Tuning a nanobody against a bacterial Aha1-like protein

The starting design is a 120-residue nanobody (VHH) that lies against the N-terminal stretch of its target, a bacterial Activator of Hsp90 ATPase homolog 1-like protein. Every pose and outcome here is a computer prediction, with no lab measurement behind it.

Target: MSVSEIFEIPKFYYFESGNDFSGSKGDFAYKIANGEKLKCMTWHGRLCSMKAEIEHEAEFDRTQEGFDQLIKWLEEMYKS

Starting nanobody: QVQLQESGGGLVQAGGSLRLSCAASGSSGRVISTDWDRQAPGKQRELVATIFSGGRIVYADSVKGRFTISRDNAKNTVYLQMNSLKPEDTAVYYCNALVRITAGYLEEYWGQGTQVTVSS

Computed backbone of the complex, before any changes:
């Protein structure tokens, strides 16, 4: 089981059940969208994902392993 | 080691309310989060609500606006207030604590579950 050391993000089965999740830390913002694959988008500023200029995005397998990779990738985007 | 005890389940009519309690005892590492999960017969377990040690609260879309998770640190107890209950909320409800035992080692603790039955 993987948890983020930076973000308060729910466990994989929250997304497996069909839930999406958005969050932020400081000016950094992100959204994790559930679907056939998990999609994560990041940006900076106060706008939601629909209105913001998306800076980075990636897709990951809809599995525990894919979710673990998503968390790692997201933390890398925050630090970059 | 951490032991979790759920209580507060029962039979209630649709539109009614119940308050579940998850009392924690014992000592172990640092609690990261406490969850309420539910599982109905023949269905996969699903996350209902989470409260993180930092105070962030997350709800499943299916319960948002109807359920409230809260924590009383003096009593080492996490609550789930369930309002506007529907028959589809019928399930065994479990509490789950995610605990950091040492750097790099997490452990999950589960309660025994409490039955919630919502009649129409």
């Amino acid at each position: 089981m993987s948890v983020s050391e930076i973000f308060e993000i729910p466990k994989f089965y929250y997304f497996e059940s069909g839930n999406d999740f958005s969050g932020s830390k400081g000016d950094f913002a992100y959204k994790i969208a559930n679907g056939e694959k998990l999609k994560c988008m990041t940006w900076h500023g106060r706008l939601c994902s629909m209105k913001a200029e998306i800076e980075h995005e990636a897709e990951f397998d809809r599995t525990q392993e894919g979710f673990d990779q998503l968390i790692k990738w997201l933390e890398e985007m925050y630090k970059s | 080691q951490v032991q979790l005890q759920e209580s507060g389940g029962g039979l209630v009519q649709a539109g009614g309310s119940l308050r579940l309690s998850c009392a924690a005892s014992g000592s172990s590492g640092r609690v990261i989060s406490t969850d309420w999960d539910r599982q109905a017969p023949g269905k996969q377990r699903e996350l209902v609500a989470t409260i993180f040690s930092g105070g962030r609260i997350v709800y499943a879309d299916s319960v948002k606006g109807r359920f409230t998770i809260s924590r009383d640190n003096a009593k080492n107890t996490v609550y789930l207030q369930m309002n506007s209950l529907k028959p589809e909320d019928t399930a065994v409800y479990y509490c789950n604590a995610l605990v950091r035992i040492t750097a790099g080692y997490l452990e999950e603790y589960w309660g025994q579950g409490t039955q919630v039955t919502v009649s129409s």

Numbering runs sequentially along each chain, without an antibody scheme. The binder's Asp35, Asn96, Leu98 and Glu108 surround the target's Lys11. Framework residues Asp37 and Leu47 meet a target helix carrying Tyr13 and Tyr14. CDR2 covers the target's Glu8 to Pro10 and Phe21, while CDR3 reaches its Val3 and Glu5. Each mutant is made from, and compared with, the best design so far.

Q: Y105T replaces a CDR3 tyrosine that has no lasting contact with the target. Is predicted binding weaker or stronger?

A: Stronger, and Y105T is carried forward. The threonine makes no lasting contact either, so the contacts don't explain the gain.

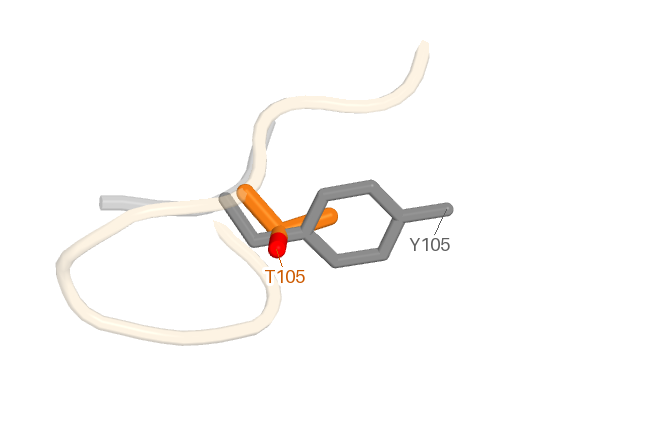
Y105T with no target residue close enough to draw; in the close-ups, old side chains are gray, new ones orange and target residues blue. The close-ups each come from a single predicted structure, whose polar contacts are dashed; the text goes by what most predictions agree on, which may be fewer bonds.

Q: G54F, L98Q and E108M come together. In CDR2, Gly54 hydrogen-bonds through its backbone to the target's Glu8. In CDR3, Leu98 rests against the target's Lys11 and Glu108 forms a salt bridge with it. Would this mutant be expected to bind less well?

A: Yes, far less well, with no reliable pose. Losing a negative charge beside the lysine is a plausible cause, as is crowding at position 54, but the substitutions can't be separated.

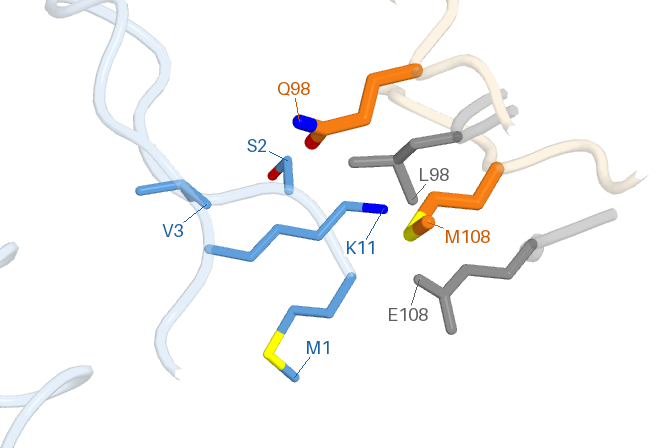
L98Q and E108M with the target's Met1, Ser2, Val3 and Lys11.

Q: F52W enlarges the CDR2 ring that lies against the target's Glu8 and Ile9. Does it weaken or strengthen the modelled association?

A: It weakens it greatly, and the binder can no longer be placed with confidence. The larger ring may not fit with the loops as they stand, though there are no contacts to check that against.

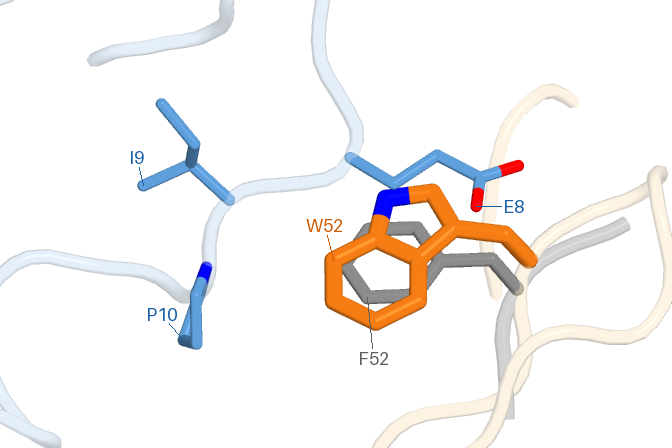
F52W with the target's Glu8, Ile9 and Pro10.

Q: G54D, L106W and E108I alter the glycine bonded to the target's Glu8, the CDR3 leucine touching its Val3, and the glutamate paired with its Lys11. How would you characterise the predicted outcome?

A: Severely impaired binding, with no trustworthy pose. Aspartate could repel Glu8, tryptophan could crowd Val3, and isoleucine cannot form a salt bridge. Any of these might be responsible.

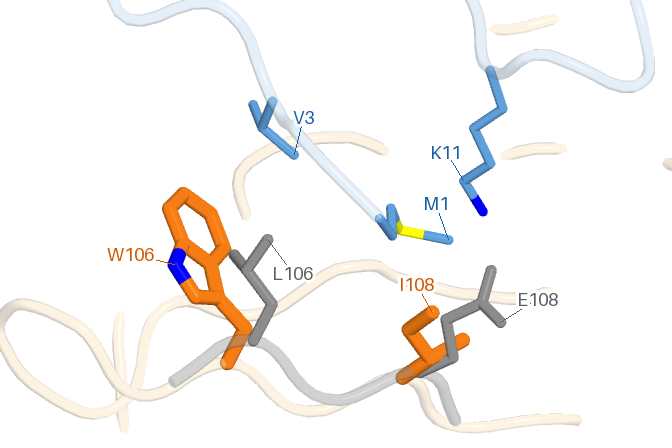
L106W and E108I, overlaid on the earlier design's pose, with the target's Met1, Val3 and Lys11.

Q: G54S, L98T and L106P change the binder residues that meet the target's Glu8, Lys11 and Val3, respectively. Quick question: is the mutant predicted to bind better?

A: Yes, predicted binding goes up, and all three are kept. Ser54 hydrogen-bonds to Glu8, Thr98 hydrogen-bonds to Lys11, and Pro106 maintains the contact with Val3. Small hydroxyl groups suit charged neighbours, and proline may steady CDR3, though this mutant can't apportion the credit.

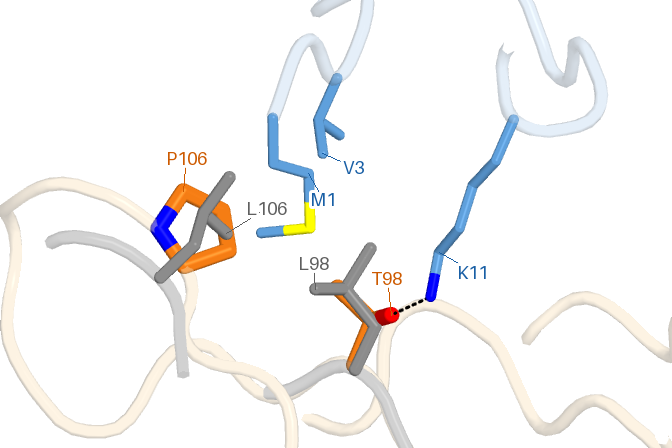
L98T and L106P with the target's Met1, Val3 and Lys11.

Q: Next come I32L, F52S and P106A. The binder's Ile32, in CDR1, and Pro106 both now touch the target's Val3, while Phe52 covers its Glu8 and Ile9. Would you keep this mutant or drop it?

A: Drop it; predicted binding suffers badly and no dependable pose emerges. Removing the aromatic ring while reshaping the Val3 contact probably gives up too much nonpolar packing.

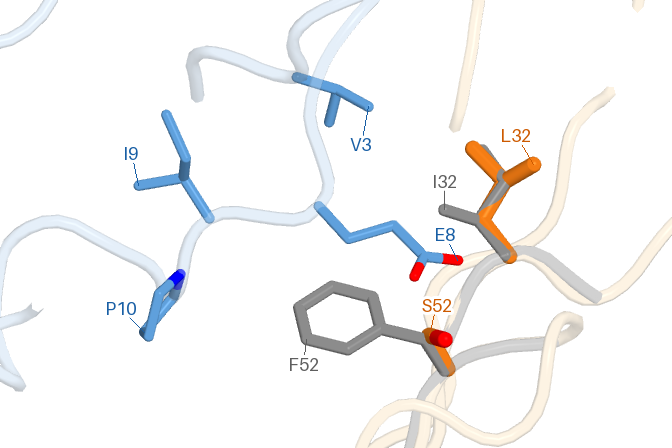
F52S and I32L, overlaid on the earlier design's pose, with the target's Val3, Glu8, Ile9 and Pro10.

Q: F52W returns, now alongside Ser54, Thr98 and Pro106, with Phe52 still lying against the target's Glu8 and Ile9. Weaker or stronger in the prediction?

A: Stronger, and Trp52 joins the best design so far. It keeps the phenylalanine's contacts and also reaches the target's Pro10, a good partner for an aromatic face. Since the same substitution fared so poorly before, its benefit appears to depend on one or more of the intervening changes.

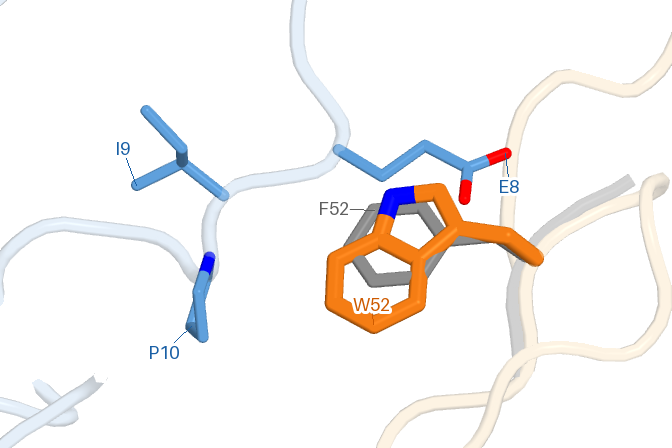
F52W with the target's Glu8, Ile9 and Pro10.

Q: S54N replaces the serine that hydrogen-bonds to the target's Glu8. Would the modelled binder hold the target less well?

A: Yes, less well, so serine stays. Asn54 keeps the bond and also presses against Glu8, but the binder's Ile32 and Pro106 lose the target's Val3, and Thr98 loses its bond to Lys11. The longer side chain may nudge the binder out of position.

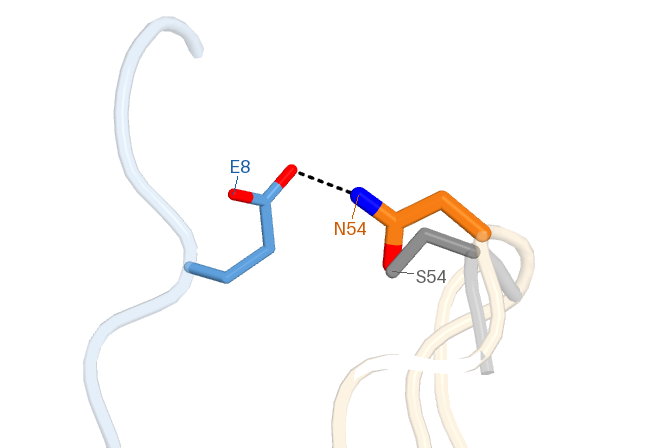
S54N with the target's Glu8.

Q: Y59D changes a CDR2 residue whose backbone hydrogen-bonds to the target's Tyr14. Does it weaken or strengthen the predicted association?

A: It does neither, and Tyr59 stays. Aspartate makes the same backbone bond, which suggests the tyrosine ring contributes little.

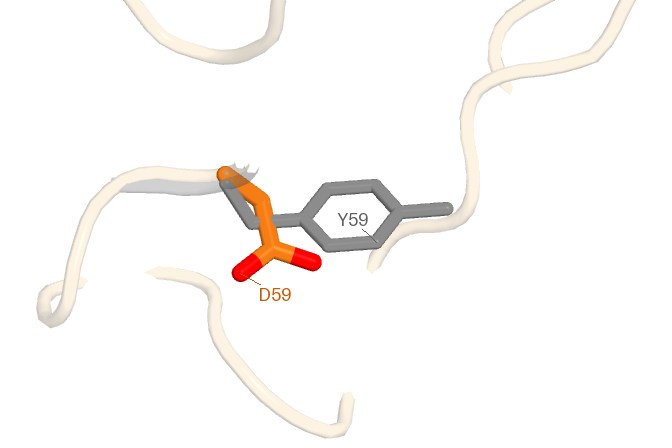
Y59D, with no target residue close enough to draw.

Q: P106L restores the original leucine where proline touches the target's Val3. What is the computed outcome?

A: Impaired binding, so proline remains. Leu106 still reaches Val3, but the binder's Ile32 no longer does. This isolates a benefit of proline in the present design, perhaps because its rigid ring shapes CDR3.

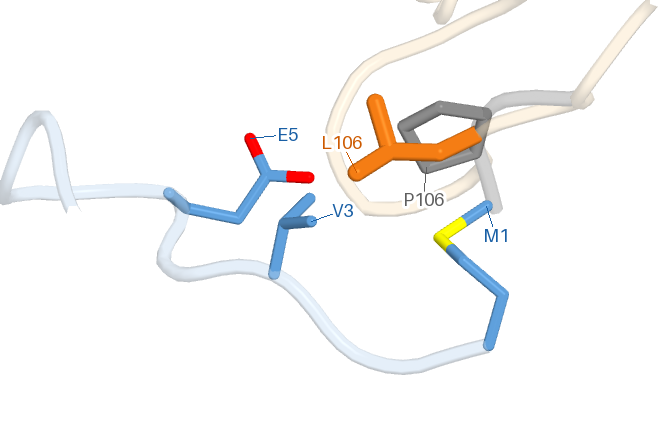
P106L with the target's Met1, Val3 and Glu5.

Q: R100G removes the CDR3 arginine that forms a salt bridge with the target's Glu5. Does predicted binding improve?

A: No, it gets worse, and arginine stays. Glycine has no lasting target contact, and the binder's Ile32 and Thr98 lose touch with the target's Val3 and Met1, respectively. The charge pair probably helps anchor the loop, which glycine would also make more flexible.

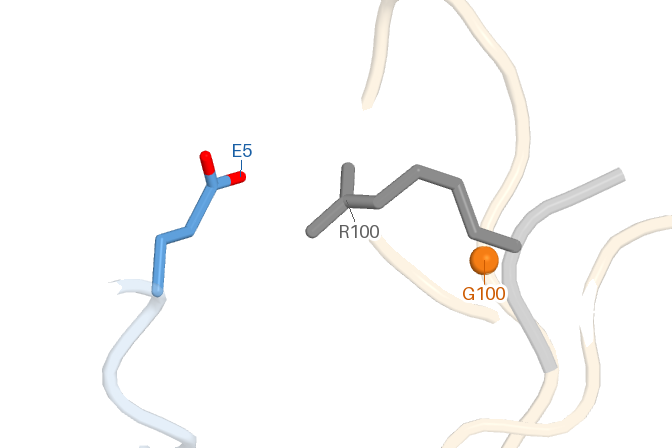
R100G with the target's Glu5.

Q: R30S, R56N and V99I arrive together. Arg30 in CDR1 and Val99 in CDR3 make no stable target contact. Arg56 in CDR2 lies against the target's Glu8 and Phe21 and hydrogen-bonds to the backbone of its Ser22. Keep or drop?

A: Keep it; predicted binding improves, and all three go forward. Asn56 trades the arginine's contacts for a hydrogen bond to Glu8, while Ser30 and Ile99 stay off the interface. The binder also loses its Ile32 and Pro106 contacts with Val3 and its Thr98 bond to Lys11. The new bond may help, but the contacts don't clearly explain the gain, and no substitution is isolated.

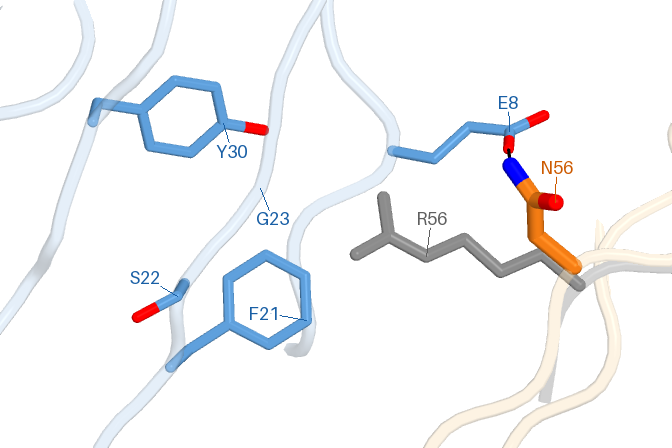
R56N with the target's Glu8, Phe21, Ser22, Gly23 and Tyr30.

Q: A103S, T105Y and E107R all fall in CDR3. Ala103 has no regular target contact, while Thr105 and Glu107 only graze the target's Met1. Is modelled binding weaker or stronger?

A: Neither, and the mutant is set aside. Tyr105 settles against Met1, while Ser103 and Arg107 make no lasting contact. Covering this chain end seems to offer little, unless the substitutions offset one another.

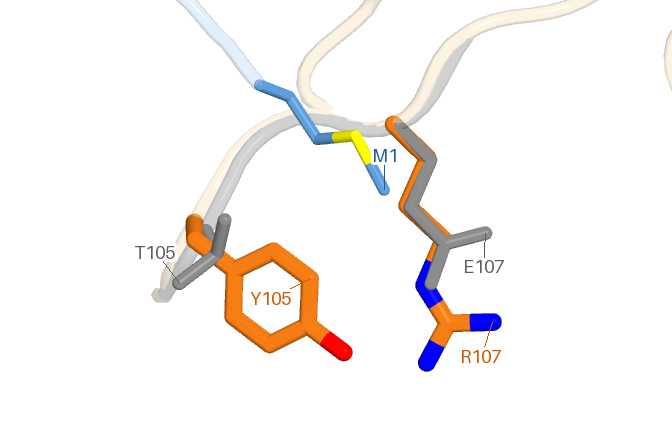
T105Y and E107R with the target's Met1.

Q: W52D, S54H and N96E replace the tryptophan covering the target's Glu8 to Pro10, the serine bonded to its Glu8, and the CDR3 asparagine bonded to its Lys11. Would you expect the mutant to bind less well?

A: Yes, predicted binding is far poorer and the pose becomes uncertain. Exchanging a broad ring for a negative charge beside Glu8 is a likely problem, although the other substitutions may contribute.

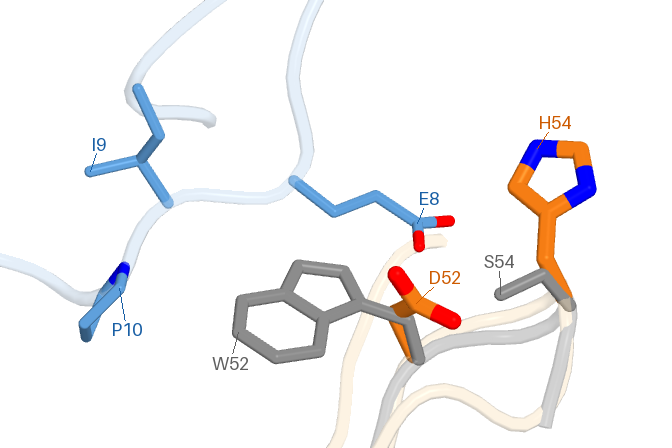
W52D and S54H, overlaid on the earlier design's pose, with the target's Glu8, Ile9 and Pro10.

Q: Y59P puts proline at the position whose backbone bonds to the target's Tyr14. Does that weaken or strengthen the computed association?

A: It weakens it, so tyrosine stays. The backbone bond survives, and the binder even regains its Val3 contacts and the Thr98 bond to Lys11, so the contacts don't account for the decline. As aspartate is tolerated here, proline's constraint on the backbone may be the trouble.

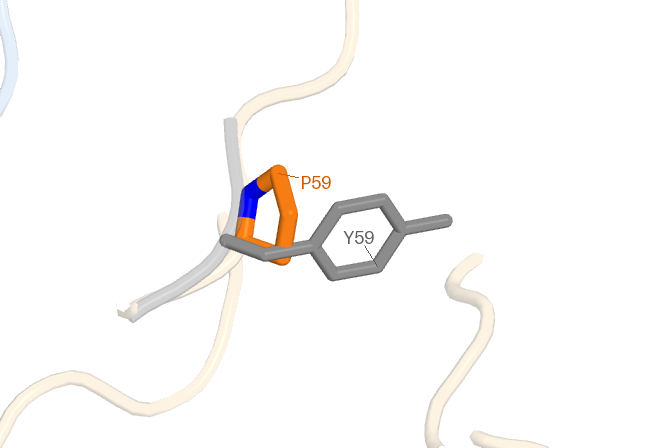
Y59P, with no target residue close enough to draw.

Q: V58W enlarges a CDR2 valine nestled among the target's Pro10, Tyr14 and Phe21. How would you describe the predicted result?

A: Greatly impaired binding, with no credible pose, so valine remains. It seems to fill this nonpolar hollow already, leaving too little room for tryptophan.

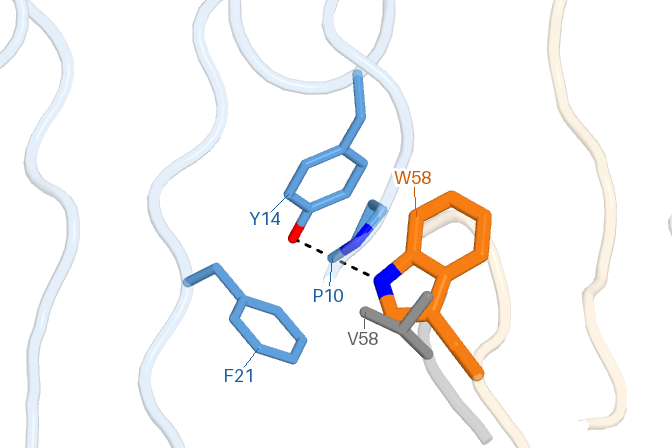
V58W with the target's Pro10, Tyr14 and Phe21.

Q: T98W replaces a threonine that now only brushes the target's Met1, Ser2 and Lys11. Does it make for better predicted binding?

A: No, it binds worse in the model, and threonine stays. Trp98 lies against Met1 and Ser2, while Lys11 loses its salt bridge with the binder's Glu108 and gains one with Asp37. The bulky ring appears to disturb a favorable arrangement around the lysine.

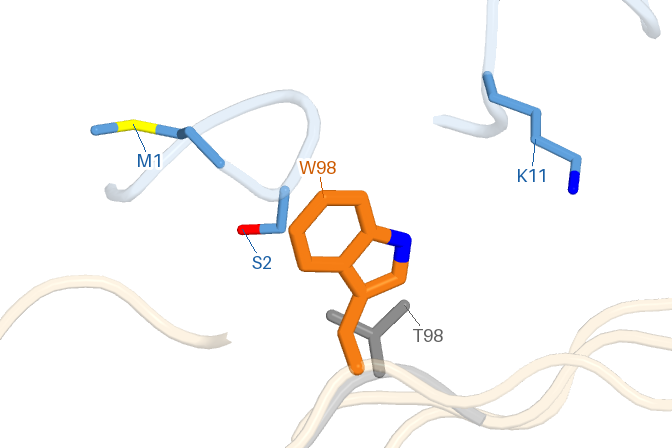
T98W with the target's Met1, Ser2 and Lys11.

The best design overall carries R30S, F52W, G54S, R56N, L98T, V99I, Y105T and L106P. It is predicted to bind far better than the starting design, with a confidently modelled interface.

Final nanobody: QVQLQESGGGLVQAGGSLRLSCAASGSSGSVISTDWDRQAPGKQRELVATIWSSGNIVYADSVKGRFTISRDNAKNTVYLQMNSLKPEDTAVYYCNATIRITAGTPEEYWGQGTQVTVSS

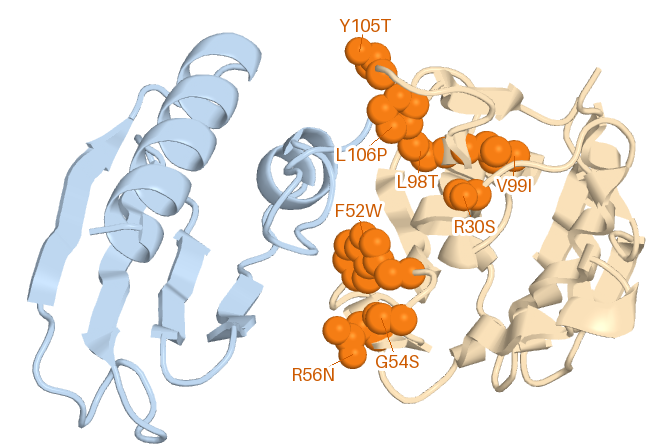
The final complex, with the target pale blue, the binder pale orange and side chains that differ from the start as orange spheres.

So what does this target want? The predictions favor polar partners for its charged residues. Its Lys11 takes salt bridges from the binder's Asp35 and Glu108 and a hydrogen bond from Asn96. Its Glu5 pairs with Arg100, and its Glu8 accepts hydrogen bonds from the small, neutral Ser54 and Asn56.

The nonpolar contacts call for a matched size: a broad aromatic at binder position 52, with tryptophan favored only in the later loop setting, and a compact valine at 58. The binder's Asp37, Arg45 and Leu47 hold the target's Tyr13, with Leu47 also touching Tyr14, while the backbones of binder residues 59 and 61 bond to the target's Tyr14 and Asn19. Proline is preferred to leucine at 106.

The predictions argue against tryptophan at 58 or 98, asparagine at 54, proline at 59 and glycine at 100. Replacing Glu108 or removing the ring at 52 also looks risky, though both occur only alongside other substitutions. Extra contact with the target's Met1 or Val3 is no reliable guide to better predicted binding, and a substitution is best judged in the design that will carry it.